Side-chain preferences of an antibody Fv against a YlxR domain-containing protein

The surface covered by the binder was a largely helical face of a YlxR domain-containing protein from Bacillota, bordered by strand and loop residues. It presented tyrosines and leucines among long, charged side chains. The binder was an antibody Fv made of heavy and light variable domains. All structures and binding effects described here were predicted by computation, and none was measured in a laboratory.

The target sequence was: MKKRKIPMRKCVGCQEMMPKKSLLRVVITPDDETHIDTTGKKSGRGSYVCYDEECLNKAMKNKGLEKSLKAKINKEMYETIDYSIKRYNLLNKGNNEI

The starting binder was: VH: QVQLVQSGAEVKKPGSSVKVSCKASGGTSKNYTISWVRQAPGQGLEWMGWIFPILNITNYAQKFQGRVIITADESSNTAYMELNSLKSEDTAVYYCAKLLDFDSRSRKYDFNVILAIWGQGTMVTVSS VL: DIVLTQTPLSLPVSLGDQASISCRSSQSLLNSNGNTYLHWYLQKPGQSPKLLIYKVSNRFSGVPDRFSGSGSGTDFTLKISRVEAEDLGVYFCSQSINGTYATFGAGTKLELK

The predicted pose of the binder on its target:
């Protein structure tokens, strides 16, 4: 029996291919607004980063999200992404560390 | 400045459920965590749980695990707390509160449960 | 759960008095990140609680400097240098050392003699 293929996407931070569901999706919608999209259902161009602070740091340094989305990412959106990654990791890697 | 406005008072029978709403308005960020805290008449404060709507992540106090459901509607900036199988001991004022998030003293985000902005409270009375 | 014990439960004062409220934790509130997660809230009569002090000694925005917090480990104090009428109400300490949940002390009622 053939197994279903797992959708893979590249993290713009570390450049590694990962299961799509394991990545934080940032989308630019047709009205030129950027959003975090946990459902994968928002229409628009998507870019992906690991739930990993070092991957976000690399993406910020190399402008990986801007290049992938073909848009400028403001400081507020970067803070939102950083906050989301940190909170995700707090809940999924251990409850006793911040 | 963010303001939290809650739904009106409710009177419920034992065994029923209640769903309290908390609408966020004002402020410049939609990126916040909403916590729920209750206070029985003349009593102290009891943390119930929180939701981070952006990632749809929840965490519940052990005491309420299985009875409380916290949800959010991103499009309306509204969080909800539903408490099931109500008992007379659940008679309380229910508050929503936004976490501090950014610590201006250290200039860092802090994801700790530090309740910075509070709603006006919703009285829920459970009586036979 | 981590238990917070507040003393006194009732604190009668005259306006202009110094007031001091104690909060003791069943466990250390010092996190490995160097922060101590002990907070103070005030609930004035008929109102929602409001944040006064977070992480032991940091006054929240708009909180007058007559409020100060101190302590470490398991033993913490809130001081009011000169009590004003608007300071009357119930003071709660709260801990969030594990980051994902909180508990509260039973409260200290600051009231006029």

Binder residues carry the prefix H: or L: for the heavy or light chain, and target residues carry none. Numbering runs sequentially along each chain and follows no antibody scheme.

In the starting model, all three heavy-chain loops converged on Tyr83 and Arg87. CDR-H2 also spread hydrophobic side chains over Ile36, Thr38, Ser84, Tyr88 and Leu91, while L:Ser32 hydrogen-bonded to Glu97. Each round altered the best design so far, termed the baseline, and was compared with it.

Round 1 put valine in place of H:Asn31 in CDR-H1, and according to the structural model this increased binding. The asparagine had rested against Thr80 and Tyr83, whereas the valine held no lasting contact and the binder shifted on the target. The local contacts therefore did not explain the gain. The valine entered the baseline.

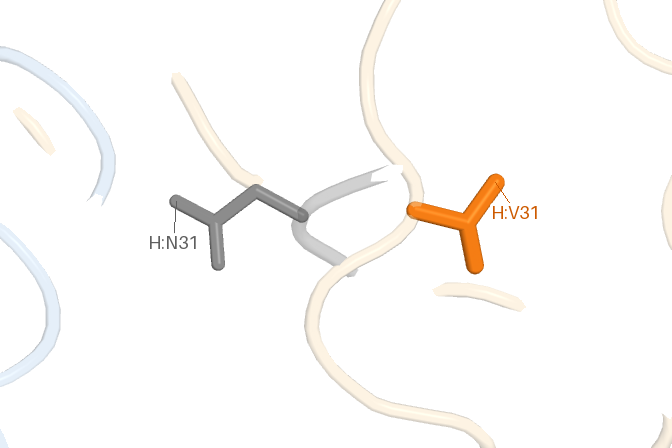
Valine (orange) in place of H:Asn31 (gray), with the old binder laid onto the new pose and no target residue (blue in other close-ups) near enough to be drawn. Dashes in these pictures mark polar contacts in a single prediction; the discussion ignores those that don't recur across predictions.

In round 2, the variant with leucine in place of H:Phe111 gained predicted affinity. The CDR-H3 phenylalanine had lain across Tyr83, Lys86, Arg87 and Leu90. Leucine gave up Leu90 but kept the rest, including a backbone hydrogen bond to Arg87. Meanwhile H:Ile57 reached Arg87 and H:Asn59 reached Leu91, suggesting that the smaller side chain let CDR-H2 settle closer. The substitution was carried forward.

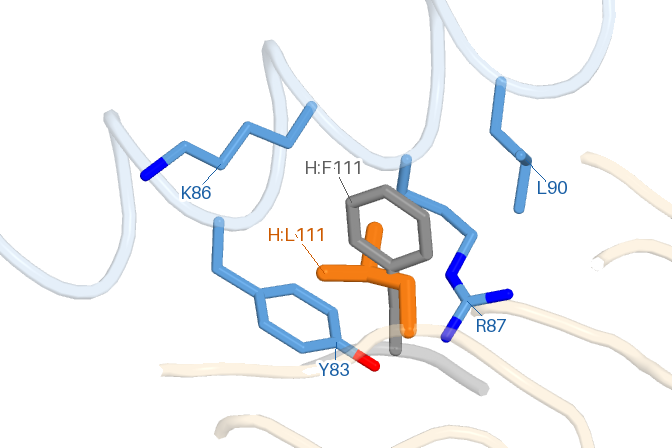
Leucine in place of H:Phe111, beside target Tyr83, Lys86, Arg87 and Leu90.

The computed verdict on round 3, isoleucine in place of H:Phe52, was greatly reduced binding. This CDR-H2 ring had covered Tyr83, Ser84 and Arg87, and without it the binder could not be placed reliably. A flat aromatic face probably spanned these helical residues in a way that a shorter, branched chain could not. Phenylalanine stayed.

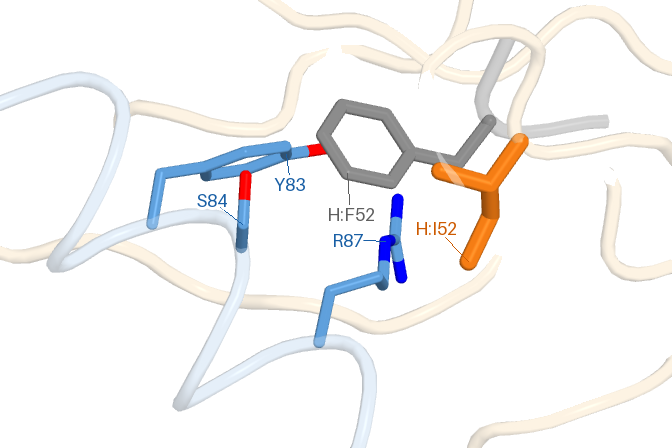
Isoleucine in place of H:Phe52, with target Tyr83, Ser84 and Arg87.

Round 4 combined leucine in place of H:Ile57 with serine in place of H:Asp101, and the model indicated increased binding. In CDR-H2, leucine added Tyr88 to the isoleucine's contacts with Arg87 and Leu91. In CDR-H3, serine only grazed Tyr83, giving up the aspartate's hydrogen bond to that residue and its salt bridge with Arg87. Elsewhere, H:Tyr109 formed a hydrogen bond to Glu79. The aspartate's interactions may scarcely have repaid the cost of stripping water from its charge, although neither substitution could be credited alone. Both joined the baseline.

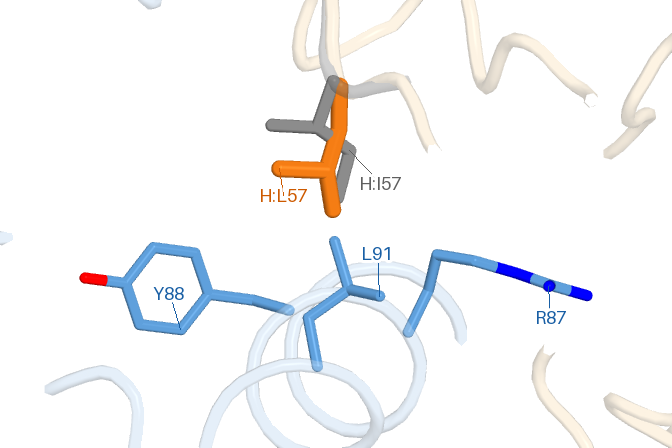
Leucine in place of H:Ile57, with target Arg87, Tyr88 and Leu91.

The round 5 variant, with glutamate in place of L:Asn33, kept about the same predicted affinity. Neither side chain engaged the target consistently from this CDR-L1 position, so the added charge presumably stayed in solvent. It was not adopted.

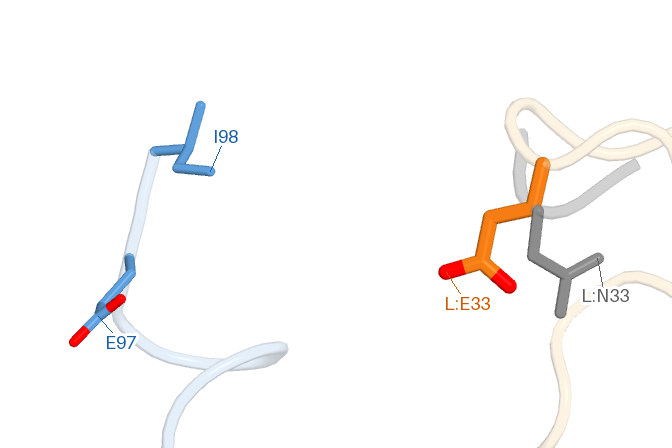
Glutamate in place of L:Asn33, with target Glu97 and Ile98.

For phenylalanine in place of H:Leu57 together with valine in place of L:Ile97, the modelled verdict in round 6 was sharply reduced binding. The ring retained Tyr88 and Leu91 but lost the leucine's contact with Arg87. The CDR-L3 valine brushed Ile98, where isoleucine had made no regular contact. Poor fit of the rigid ring was a plausible cause, though the pairing left this uncertain. Both were discarded.

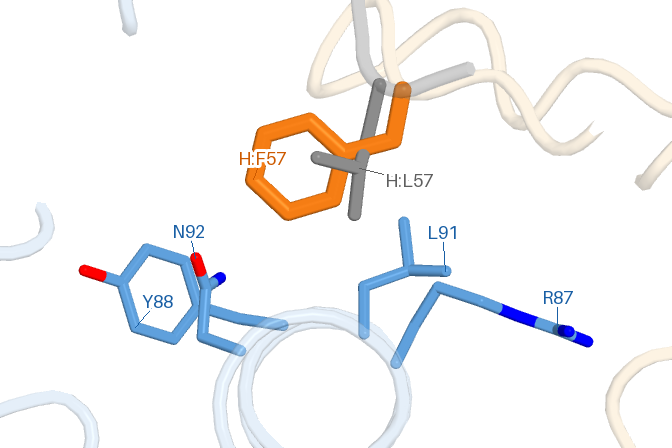
Phenylalanine in place of H:Leu57, with target Arg87, Tyr88, Leu91 and Asn92.

Round 7 introduced valine in place of H:Trp50, which according to the model greatly decreased binding. The tryptophan had lain against Arg87 and Leu91, and the variant yielded no dependable arrangement of the complex. An indole offers a broad surface to both arginine and leucine, and valine was probably too small to replace it. The baseline stood.

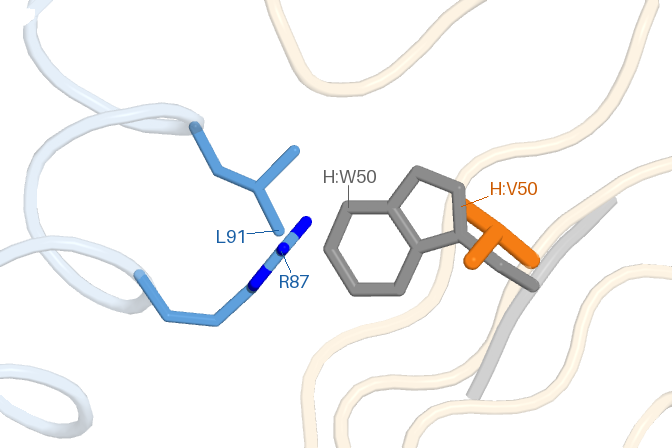
Valine in place of H:Trp50, laid onto the earlier design's pose, with target Arg87 and Leu91.

With glycine in place of L:Asn35, the round 8 variant roughly held its computed affinity. This CDR-L1 position had no persistent target partner before or after. H:Trp50 lost its contact with Leu91, apparently at little cost. The asparagine was retained.

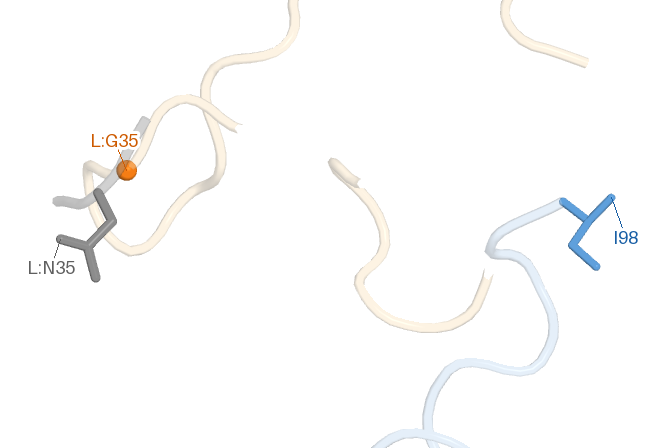
Glycine in place of L:Asn35, with target Ile98.

Round 9 paired serine in place of H:Thr33 with valine in place of H:Leu111, and the predicted verdict was reduced binding. The CDR-H1 threonine had pressed against Arg87, while serine only skimmed it and Tyr83. Valine met the same residues as leucine, which in this baseline included Leu90, but lacked the backbone hydrogen bond to Arg87. Both changes thus seemed to loosen the hold on the arginine, and their shares could not be separated. Neither was kept.

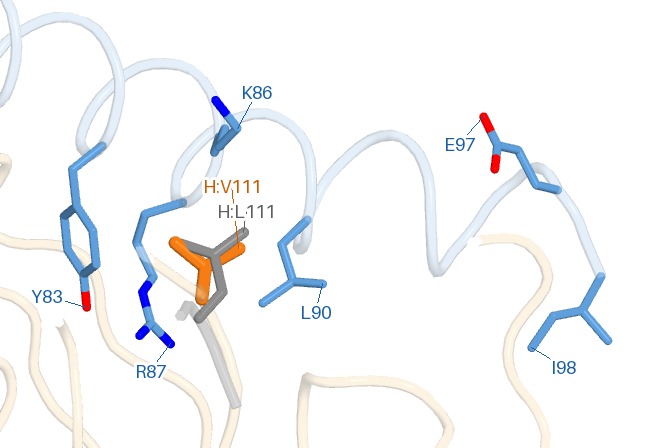
Valine in place of H:Leu111, with target Tyr83, Lys86, Arg87, Leu90, Glu97 and Ile98.

In round 10, isoleucine in place of H:Leu55 left modelled binding essentially unaffected. Both isomers contacted Thr38, Ser84 and Tyr88, suggesting that this patch accepted either branching pattern. A new backbone hydrogen bond from H:Asp110 to Tyr83 brought no evident advantage, and leucine remained.

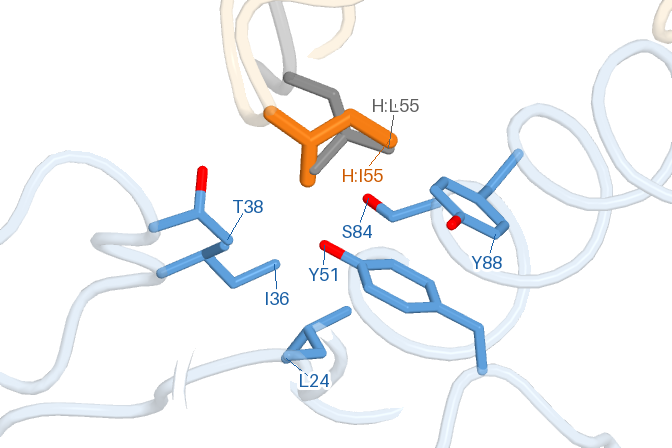
Isoleucine in place of H:Leu55, with target residues including Ile36, Thr38, Ser84 and Tyr88.

The round 11 variant, carrying arginine in place of H:Asp110 and glutamine in place of H:Leu111, lost much of its predicted affinity. The aspartate had lightly contacted Tyr83 and Arg87, and the leucine had sat against the helix, but the variant had no trustworthy binding position. A positive charge near Arg87 may have been repelled, or the amide may have suited the leucine's site poorly. Both substitutions were dropped.

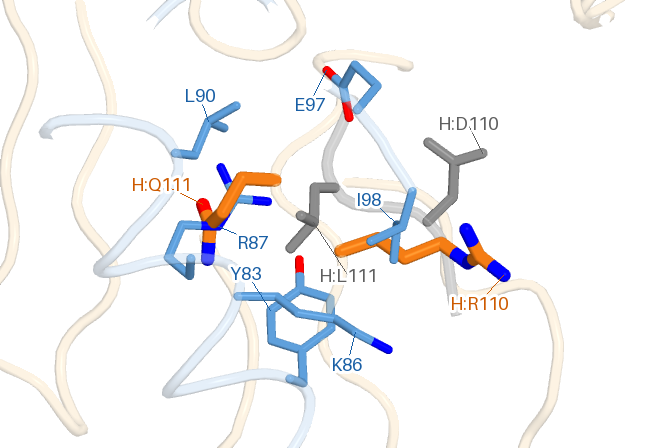
Glutamine in place of H:Leu111 and arginine in place of H:Asp110, laid onto the earlier design's pose, with target residues including Tyr83, Lys86, Arg87 and Leu90.

Round 12 tested valine in place of L:Asn33, and according to the model binding was about the same. Valine leaned on Glu97, which the asparagine had not steadily reached. A small hydrophobic contact with a charged loop residue probably offered little, and the baseline was left unchanged.

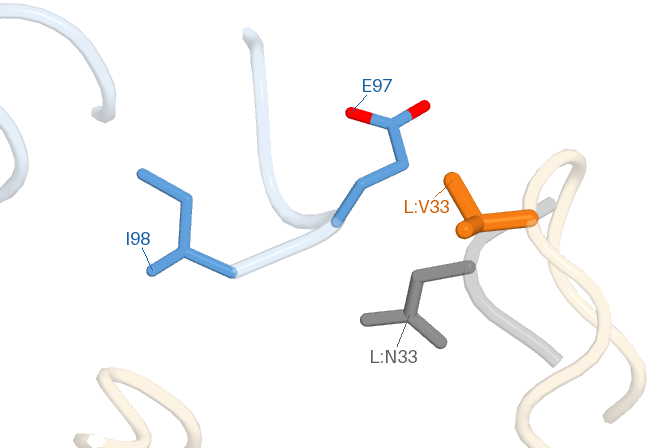
Valine in place of L:Asn33, with target Glu97 and Ile98.

Round 13 brought tyrosine in place of H:Phe102, threonine in place of H:Leu111 and phenylalanine in place of L:Gly99, and the computed verdict was improved binding. Neither ring at H:102 made sustained contact. Threonine preserved the contacts with Tyr83, Lys86 and Arg87, including the backbone hydrogen bond, but released Leu90. In CDR-L3, where glycine had only grazed Arg87 and Leu90, phenylalanine covered Leu90 and Asn96. The light chain may thus have taken over an exposed hydrophobic residue, although no substitution was tested alone. All three were carried forward.

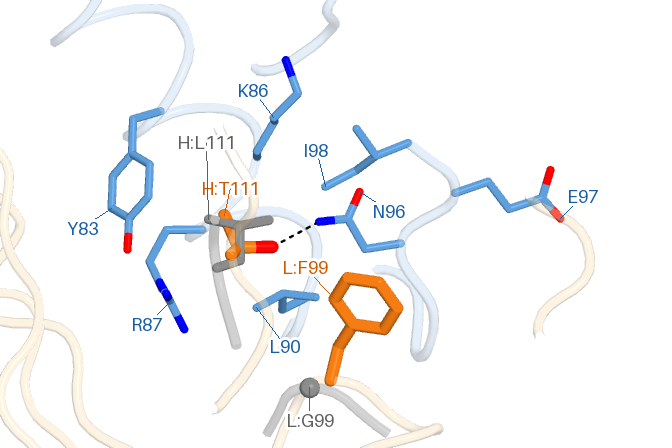
Threonine in place of H:Leu111 and phenylalanine in place of L:Gly99, with target residues including Tyr83, Lys86, Arg87, Leu90 and Asn96.

In round 14, the variant with tryptophan in place of H:Leu57 suffered a large loss of predicted affinity. Leucine by then touched Arg87 and Leu91, and tryptophan added Tyr88. However, H:Ile54 lost Ile36, and H:Leu55 exchanged Ser84 and Tyr88 for Ile36. The bulky ring appeared to displace its neighbours, consistent with the poor showing of the earlier variant bearing phenylalanine here. Leucine was kept.

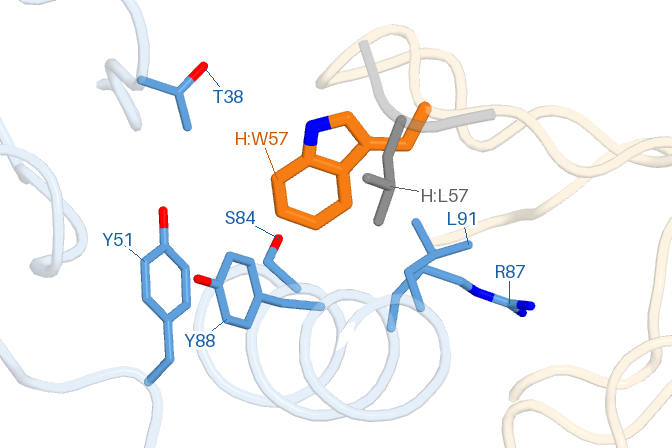
Tryptophan in place of H:Leu57, with target residues including Ser84, Arg87, Tyr88 and Leu91.

The modelled verdict on round 15, histidine in place of H:Val31, was reduced binding. In this baseline the valine lay against Thr80 and Tyr83. Histidine kept both, reached Glu79 and hydrogen-bonded to Thr80, so the contacts did not account for the loss. Since valine had also outperformed asparagine, a polar group may have been costly to bury here. Valine remained.

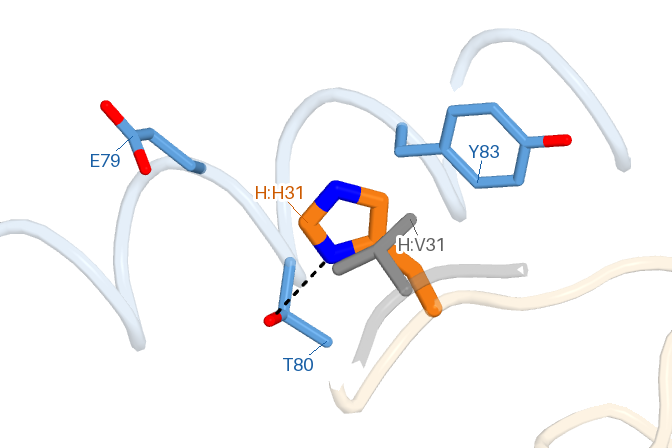
Histidine in place of H:Val31, with target Glu79, Thr80 and Tyr83.

The best design overall was that of round 13, which had a confidently modelled interface and was predicted to bind far better than the starting Fv. It differed from the start by H:Val31, H:Leu57, H:Ser101, H:Tyr102, H:Thr111 and L:Phe99.

Its sequence was: VH: QVQLVQSGAEVKKPGSSVKVSCKASGGTSKVYTISWVRQAPGQGLEWMGWIFPILNLTNYAQKFQGRVIITADESSNTAYMELNSLKSEDTAVYYCAKLLSYDSRSRKYDTNVILAIWGQGTMVTVSS VL: DIVLTQTPLSLPVSLGDQASISCRSSQSLLNSNGNTYLHWYLQKPGQSPKLLIYKVSNRFSGVPDRFSGSGSGTDFTLKISRVEAEDLGVYFCSQSINFTYATFGAGTKLELK

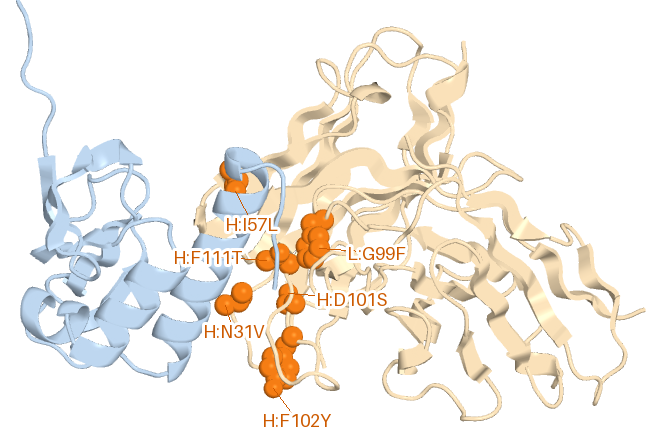
The whole final complex, with the target pale blue, the binder pale orange and the side chains that differ from the start as orange spheres.

Taken together, the predictions favored a binder that enclosed Tyr83 and Arg87, with aromatic side chains at H:50 and H:52 and threonine at H:33. Alongside these they favored aliphatic residues, namely leucine or isoleucine at H:55 against Tyr88, leucine at H:57 against Arg87 and Leu91, and valine at H:31. At H:111, leucine and threonine both appeared in improved designs that preserved the backbone hydrogen bond to Arg87, the threonine accompanied by a phenylalanine at L:99 covering Leu90. The salt bridge from H:101 seemed dispensable, and the CDR-L1 substitutions made little difference. The predictions argued against replacing the central aromatics with small branched residues and against polar side chains at H:31. They also disfavored large rings at H:57 and the pairing of arginine at H:110 with glutamine at H:111.